Researcher: The site mixes exposed aromatic and aliphatic side chains with charged ones, so a binder must cover greasy surface without stranding polar groups away from water. The target is a putative IS4/5 family transposase from Burkholderiaceae: MPTLPLSDDAWSQVRHLFPYSDARRFGRASRDPREVLNAVLWVVTQHERWQHLPADYPPSQTCYIKWLQWTRAGIMSEALLLLDLYSETEQQLERQLEEEQTA

The starting design is a 92-residue minibinder: SLRARRTVFLYRLAVNTFEDYLSMILRNRDRIGFRDDPDLDPNDPAARAMRRIFEAPSQEEAERVAREFLEELRRGLREAEEALAEEERRAQ

Co-folded model of the target and the binder:
Amino acid sequence: MPTLPLSDDAWSQVRHLFPYSDARRFGRASRDPREVLNAVLWVVTQHERWQHLPADYPPSQTCYIKWLQWTRAGIMSEALLLLDLYSETEQQLERQLEEEQTA
Amino acid sequence: SLRARRTVFLYRLAVNTFEDYLSMILRNRDRIGFRDDPDLDPNDPAARAMRRIFEAPSQEEAERVAREFLEELRRGLREAEEALAEEERRAQ
């Protein structure tokens, strides 16, 4: 299970995967992908729900949509591999599949 | 390949986590509202689906949009699973 929020070392391993948005949007730099990744990992590696995402993380709607974008782009797959978190993701999936079978 | 298996697992997780998240969204859509985030591509399929769910004129329409998007995610999962199966057959 990863330490969250990610350490500087952990982030440095994956930062090259995440495109930086154009800073001209709304007068500030785009939302830091590190913060979004921390939120995504909190949900997908720790058996948590999107609606329970703590308020100091980015909005859950944004984080879920970014997660899908990153998954489709292959970014999430590479990030989980580099952070050695693949087994946590499998455990989360197994628990969810079991819940669906009992529903 | 390992990449193909990871893709299948991530799509399964996306489907499973969205079903639960969707139930909460549908119960609370008028209270929560869509978050118009500048970091989101307005043309992204998930962003469009979320907006349509929150902006639907009725609960029935919101539920139909949500089912359609979930079916699209499930189709993506089936395609990923088929691609993995084809890859494994060719590797033998």
């Amino acid at each position: 299970m990863p330490t969250l929020p990610l350490s500087d070392d952990a982030w440095s391993q994956v930062r090259h995967l995440f495109p930086y948005s154009d800073a001209r949007r709304f007068g500030r730099a785009s939302r830091d992908p590190r913060e979004v990744l921390n939120a995504v990992l909190w949900v997908v590696t720790q058996h948590e729900r999107w609606q329970h995402l703590p308020a100091d993380y980015p909005p859950s709607q944004t984080c879920y949509i970014k997660w899908l974008q990153w998954t489709r782009a292959g970014i999430m797959s590479e990030a989980l591999l580099l952070l050695d978190l693949y087994s946590e993701t499998e455990q989360q999936l197994e628990r969810q599949l079991e819940e669906e079978q009992t529903a | 390949s390992l990449r193909a298996r990871r893709t299948v697992f991530l799509y399964r997780l996306a489907v499973n986590t969205f079903e639960d998240y969707l139930s909460m969204i549908l119960r609370n859509r008028d209270r929560i509202g869509f978050r118009d985030d500048p970091d989101l591509d307005p043309n992204d399929p998930a962003a469009r689906a979320m907006r349509r769910i929150f902006e639907a004129p009725s609960q029935e329409e919101a539920e139909r949009v949500a089912r359609e998007f979930l079916e699209e995610l499930r189709r993506g999962l089936r395609e990923a699973e088929e691609a993995l199966a084809e890859e494994e057959r060719r590797a033998q």

Modeller: Every structure and outcome here comes from computational prediction, with no assay behind it.

Researcher: In the binder's first helix, R6 lies against target L81 and Y86. Is binding gained or reduced with R6A?

Modeller: Gained, by prediction. A6 meets target S77 and Y86, while binder L2, R5 and Y11 pick up target L81, Y86 and T71, respectively. Removing a long, charged side chain probably lets the helix settle against this nonpolar patch. This variant becomes the parent, the basis for further edits.

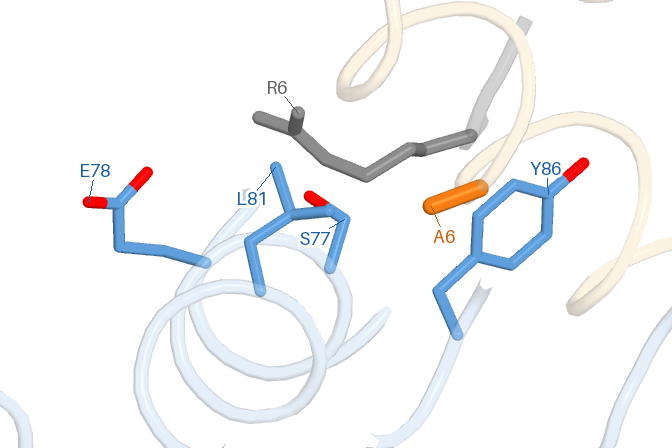
R6A beside target S77, E78, L81 and Y86, with the old side chain gray, the new one orange and target residues blue. Only one of the repeated predictions is pictured each time, with dashes for its possible hydrogen bonds; a bond that most other predictions lack is treated as absent in the text.

Researcher: The backbone of binder loop residue G33 hydrogen-bonds to target Q61. How does G33P affect recognition?

Modeller: Predicted recognition looks essentially the same. The bond survives, so the loop seems to accommodate proline's rigidity. The parent keeps glycine.

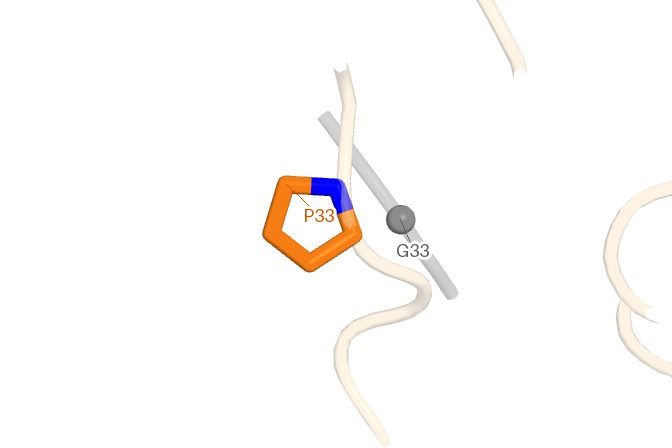
G33P, with no target residue near enough to be drawn.

Researcher: In that loop, D39 touches target S30, R31 and K66, while binder D44 bonds to target Q69 and R72. Do D39H and D44W together tend to improve or spoil binding?

Modeller: They seem to do neither in the prediction. H39 hydrogen-bonds to the target backbone at A29 and R31, and W44 rests on target I65, K66 and Q69. New packing may offset the lost salt bridge to R72. Neither edit is kept.

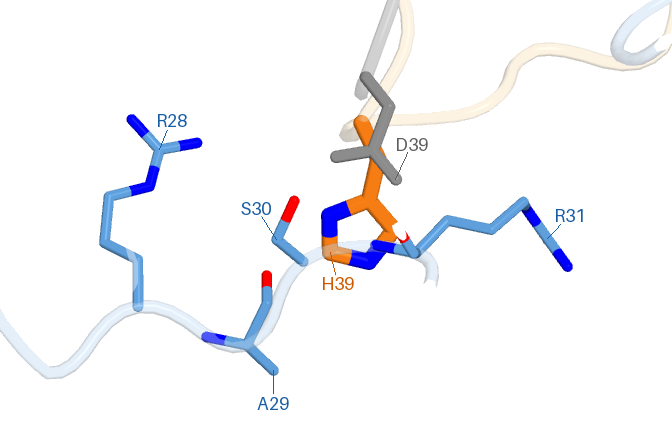
D39H with target R28, A29, S30 and R31.

Researcher: Does D39N alone, at that contact with target S30, R31 and K66, raise, lower or preserve binding?

Modeller: It is predicted to preserve it. Asparagine retains the S30 and R31 contacts, though not the bond to K66, suggesting that the negative charge is dispensable. The parent stands.

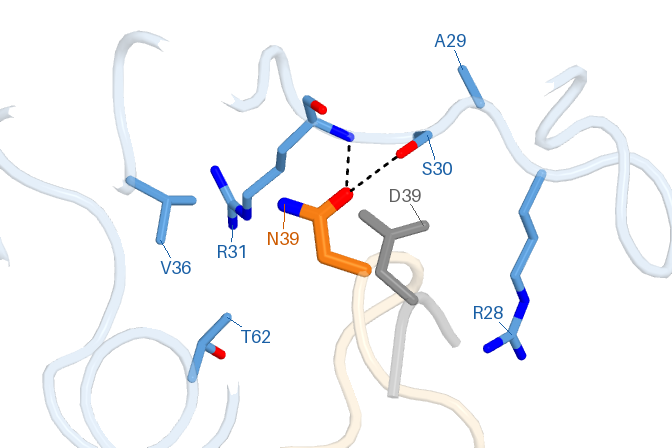
D39N with target R28, S30, R31 and T62.

Researcher: Binder Y11, in the first helix, leans on target T71. Does Y11E make the association less stable?

Modeller: No, computed stability is about the same. E11 only grazes target T71 and R72, and binder L10 loses target W67. The ring probably contributes little, though the parent retains it.

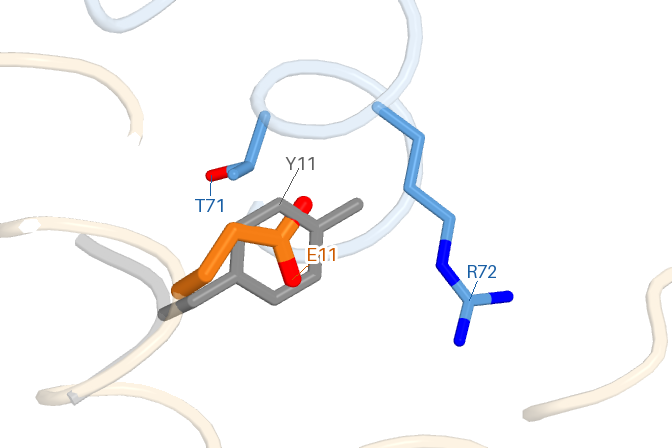
Y11E near target T71 and R72.

Researcher: P45, in the binder's second helix, just brushes target R72. Is binding gained or reduced with P45S?

Modeller: Neither; predicted binding is unchanged. Target R72 gains a hydrogen bond from S45 and a salt bridge from binder E72, while binder L40 loses target T62. Competition from water may limit the new bonds' value. Proline stays.

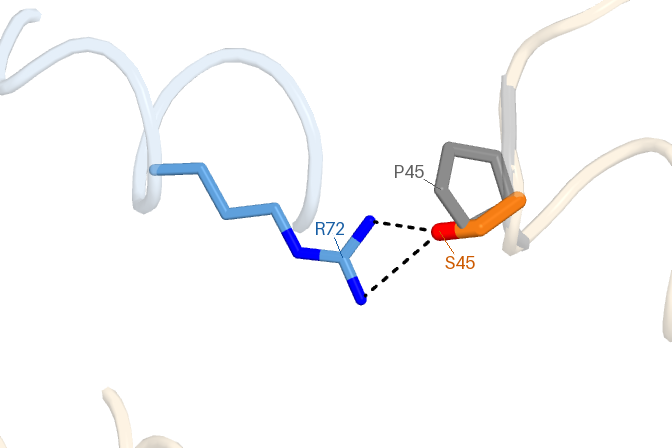
P45S beside target R72.

Researcher: Binder loop residue F34 hardly reaches target Q61. What does F34N do to recognition?

Modeller: Modelled recognition is much the same. N34 is equally peripheral, which may explain the tolerance, although binder D20 loses its hydrogen bond to target Q51. The edit is set aside.

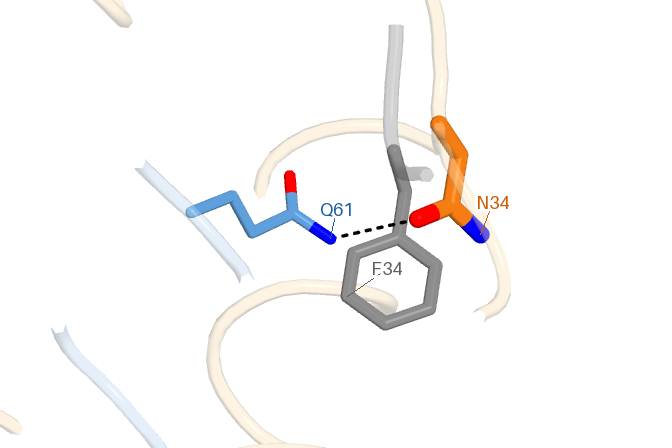
F34N near target Q61.

Researcher: In the same loop, D37 forms a salt bridge with target R31 and a hydrogen bond with target T62. Would D37G tend to improve or spoil binding?

Modeller: Apparently neither, as computed. Glycine has no consistent partner, and binder D39 and L40 lose packing against target S30 and K66, respectively. The contacts don't explain why these losses are tolerated. The parent keeps D37.

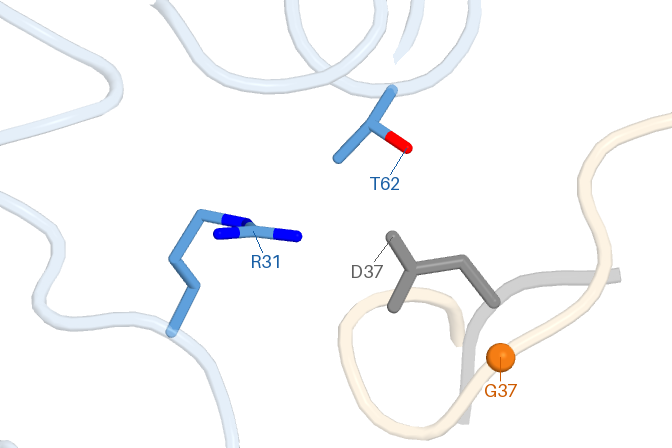
D37G with target R31 and T62.

Researcher: Y21, in the binder's first helix, nestles among target W50, S60 and Y64, hydrogen-bonding to S60 and the Q61 backbone. Does Y21S raise, lower or preserve binding?

Modeller: It preserves predicted binding. S21 makes no lasting contact, binder D20 loses its bonds to target R49 and Q51, and binder F9 leaves target E90. Binder F69 now meets target Y64, which might partly compensate. Tyrosine is retained.

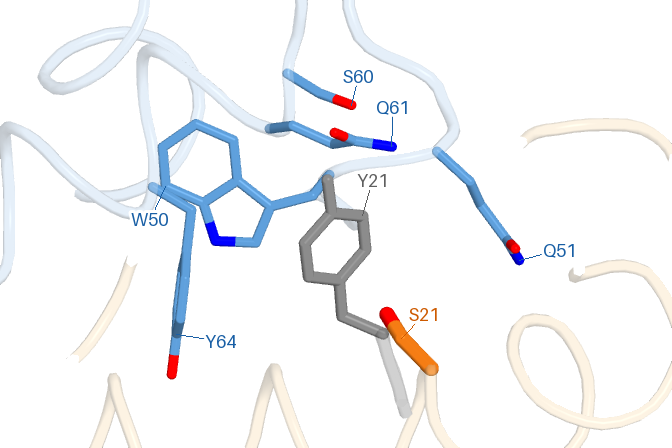
Y21S with target W50, Q51, S60, Q61 and Y64.

Researcher: Early in that helix, L2 touches target L81 and Y86, and binder A6 touches target S77 and Y86. Do L2W and A6W together destabilise the association?

Modeller: No, expected stability is about the same. W2 meets target L81 and W6 covers target S77, L80 and L81, but binder R5 and F9 lose target Y86. Bulk seems to fit at position 6, so arginine's drawback may lie more in charge or flexibility. The parent is unchanged.

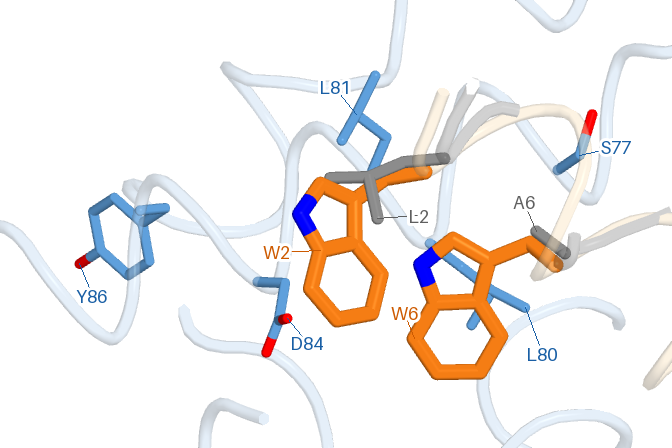
A6W and L2W with target S77, L80, L81, D84 and Y86.

Researcher: Binder loop residue I32 skims target Q61. Is binding gained or reduced with I32V?

Modeller: Neither, by prediction. Valine also skims Q61, so the trimmed carbon probably matters little, although binder F9 loses target E90 and binder D20 its bond to target Q51. Isoleucine stays.

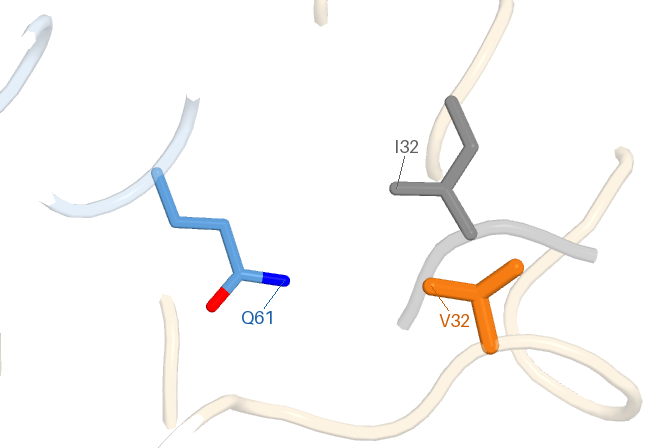
I32V near target Q61.

Researcher: Binder M24, in the first helix, rests on target Q51, and F69, in the third, on target L68. How do M24W and F69H together affect recognition?

Modeller: Predicted recognition improves. W24 still covers Q51, and H69 hydrogen-bonds to target Y64. Binder R35, P45 and A46 gain packing, while binder F18 and L40 lose target Y64 and T62, respectively. A broader ring over the glutamine or a partner for the tyrosine hydroxyl could help, but the credit can't be divided. Both edits enter the parent.

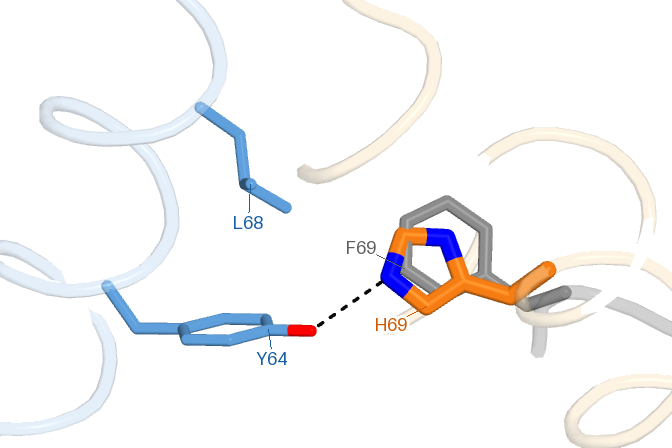
F69H with target Y64 and L68.

Researcher: In the binder's first helix, R3 touches target L81, and F9 lies along target Y86, E90 and L93. Do R3K and F9H together tend to improve or spoil binding?

Modeller: They seem to leave modelled binding as it is. K3 forms a salt bridge with target E78, and H9 hydrogen-bonds to Y86 but gives up L93. Polar gains may balance lost nonpolar contact. Neither is carried forward.

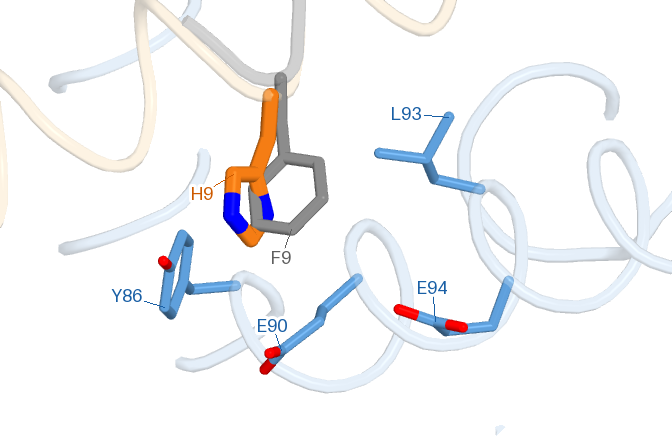
F9H with target Y86, E90, L93 and E94.

Researcher: F18, in the same helix, has no persistent target contact in this parent. Does F18G raise, lower or preserve binding?

Modeller: It raises predicted binding. G18 only grazes target Y64. Binder L13 gains target L93, binder T17 trades packing for a hydrogen bond with target W50, and binder L10 loses target T71. Removing the ring may let the helix seat differently, though the evidence is indirect. This variant becomes the parent.

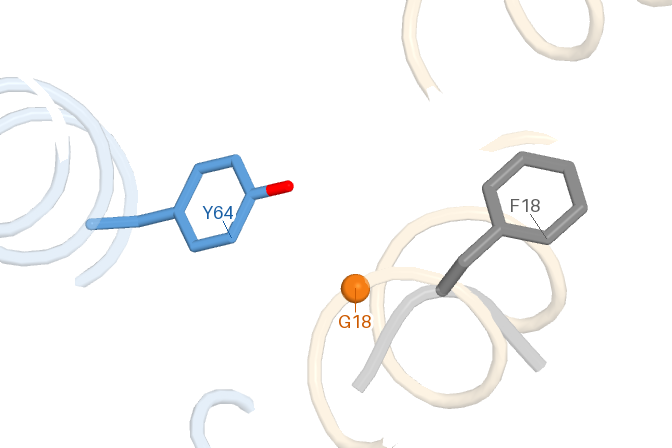
F18G near target Y64.

Researcher: Binder T7, also in the first helix, lightly touches target S77. Does T7R make the association less stable?

Modeller: No, modelled stability is similar. R7 remains marginal, apparently finding no partner for its charge, while binder R3 and F9 shed some packing. Threonine stays.

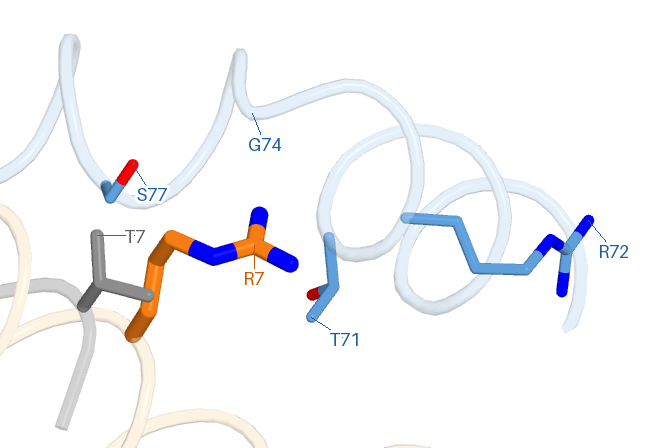
T7R with target T71, R72, G74 and S77.

Researcher: L73, in the binder's third helix, sits against target L68. Is binding gained or reduced with L73I?

Modeller: Neither; computed binding is unchanged. Isoleucine keeps that contact, and either branched shape seems to serve, although binder L13 and M50 lose target L93 and I65, respectively. The parent keeps leucine.

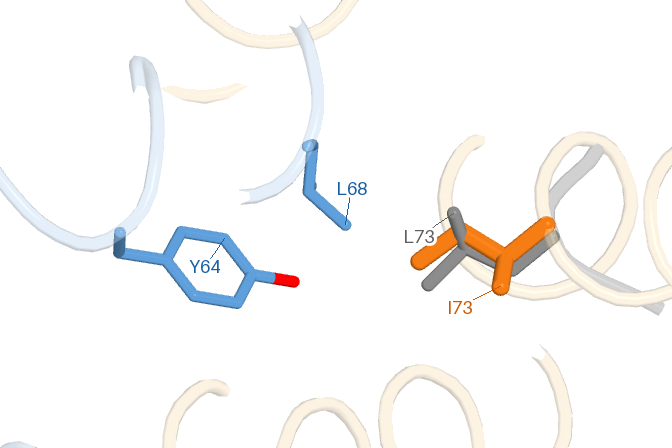
L73I with target Y64 and L68.

Researcher: Binder N16, in the first helix, scarcely reaches target L97. What is the effect of N16L on recognition?

Modeller: Recognition is predicted to improve. L16 merely brushes target L93, and binder R27 approaches the like-charged target R49, so the contacts offer little explanation. Leucine may help by favoring a helix and suiting the nonpolar neighbors. The edit is kept.

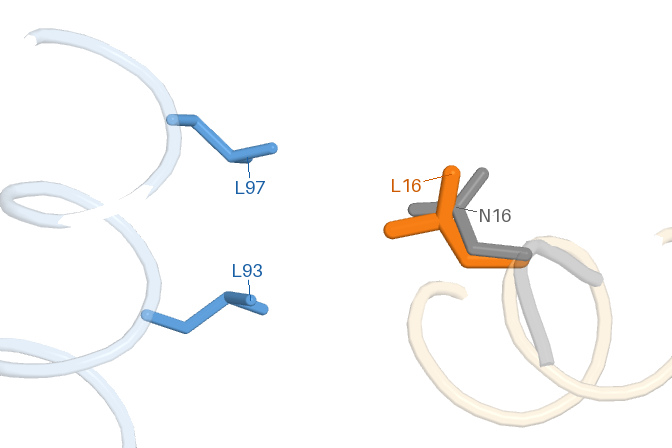
N16L near target L93 and L97.

Researcher: Which design is best overall?

Modeller: The one carrying R6A, M24W, F69H, F18G and N16L. It is predicted to bind far better than the start, with a confidently modelled interface: SLRARATVFLYRLAVLTGEDYLSWILRNRDRIGFRDDPDLDPNDPAARAMRRIFEAPSQEEAERVAREHLEELRRGLREAEEALAEEERRAQ

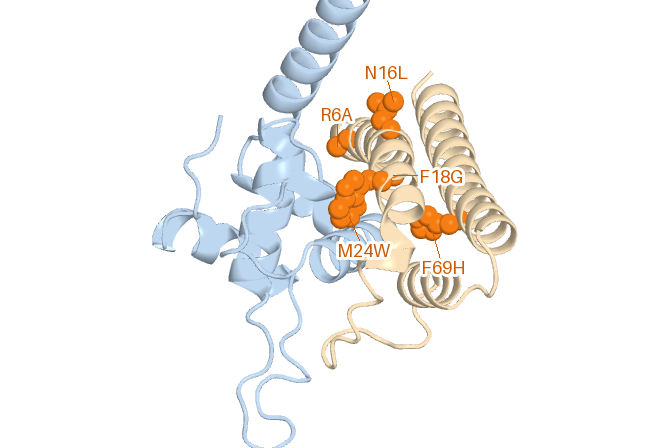
The final complex, with the target pale blue, the binder pale orange and side chains that differ from the start as orange spheres.

Researcher: What does this target want from a binder?

Modeller: The predictions favor a long helix with a nonpolar face. Binder L2, A6, F9, L10, L13 and A14 cover the target surface around V44, W67, L81, Y86 and L93. Further along, binder T17, D20 and Y21 offer polar groups to target W50, R49, Q51 and S60. The binder's loop meets target R31 and Q61, and nonpolar residues in its later helices cover target I65 and L68.

They also favor alanine over arginine at binder position 6, leucine over asparagine at 16, glycine over phenylalanine at 18, and tryptophan at 24 together with histidine at 69. Avoid arginine at 6, a bulky ring at 18, and judging edits by contacts alone: extra bonds to target R72 or E78 come with no predicted gain, and removing the side-chain contacts of binder Y21 or D37 separately brings no evident loss.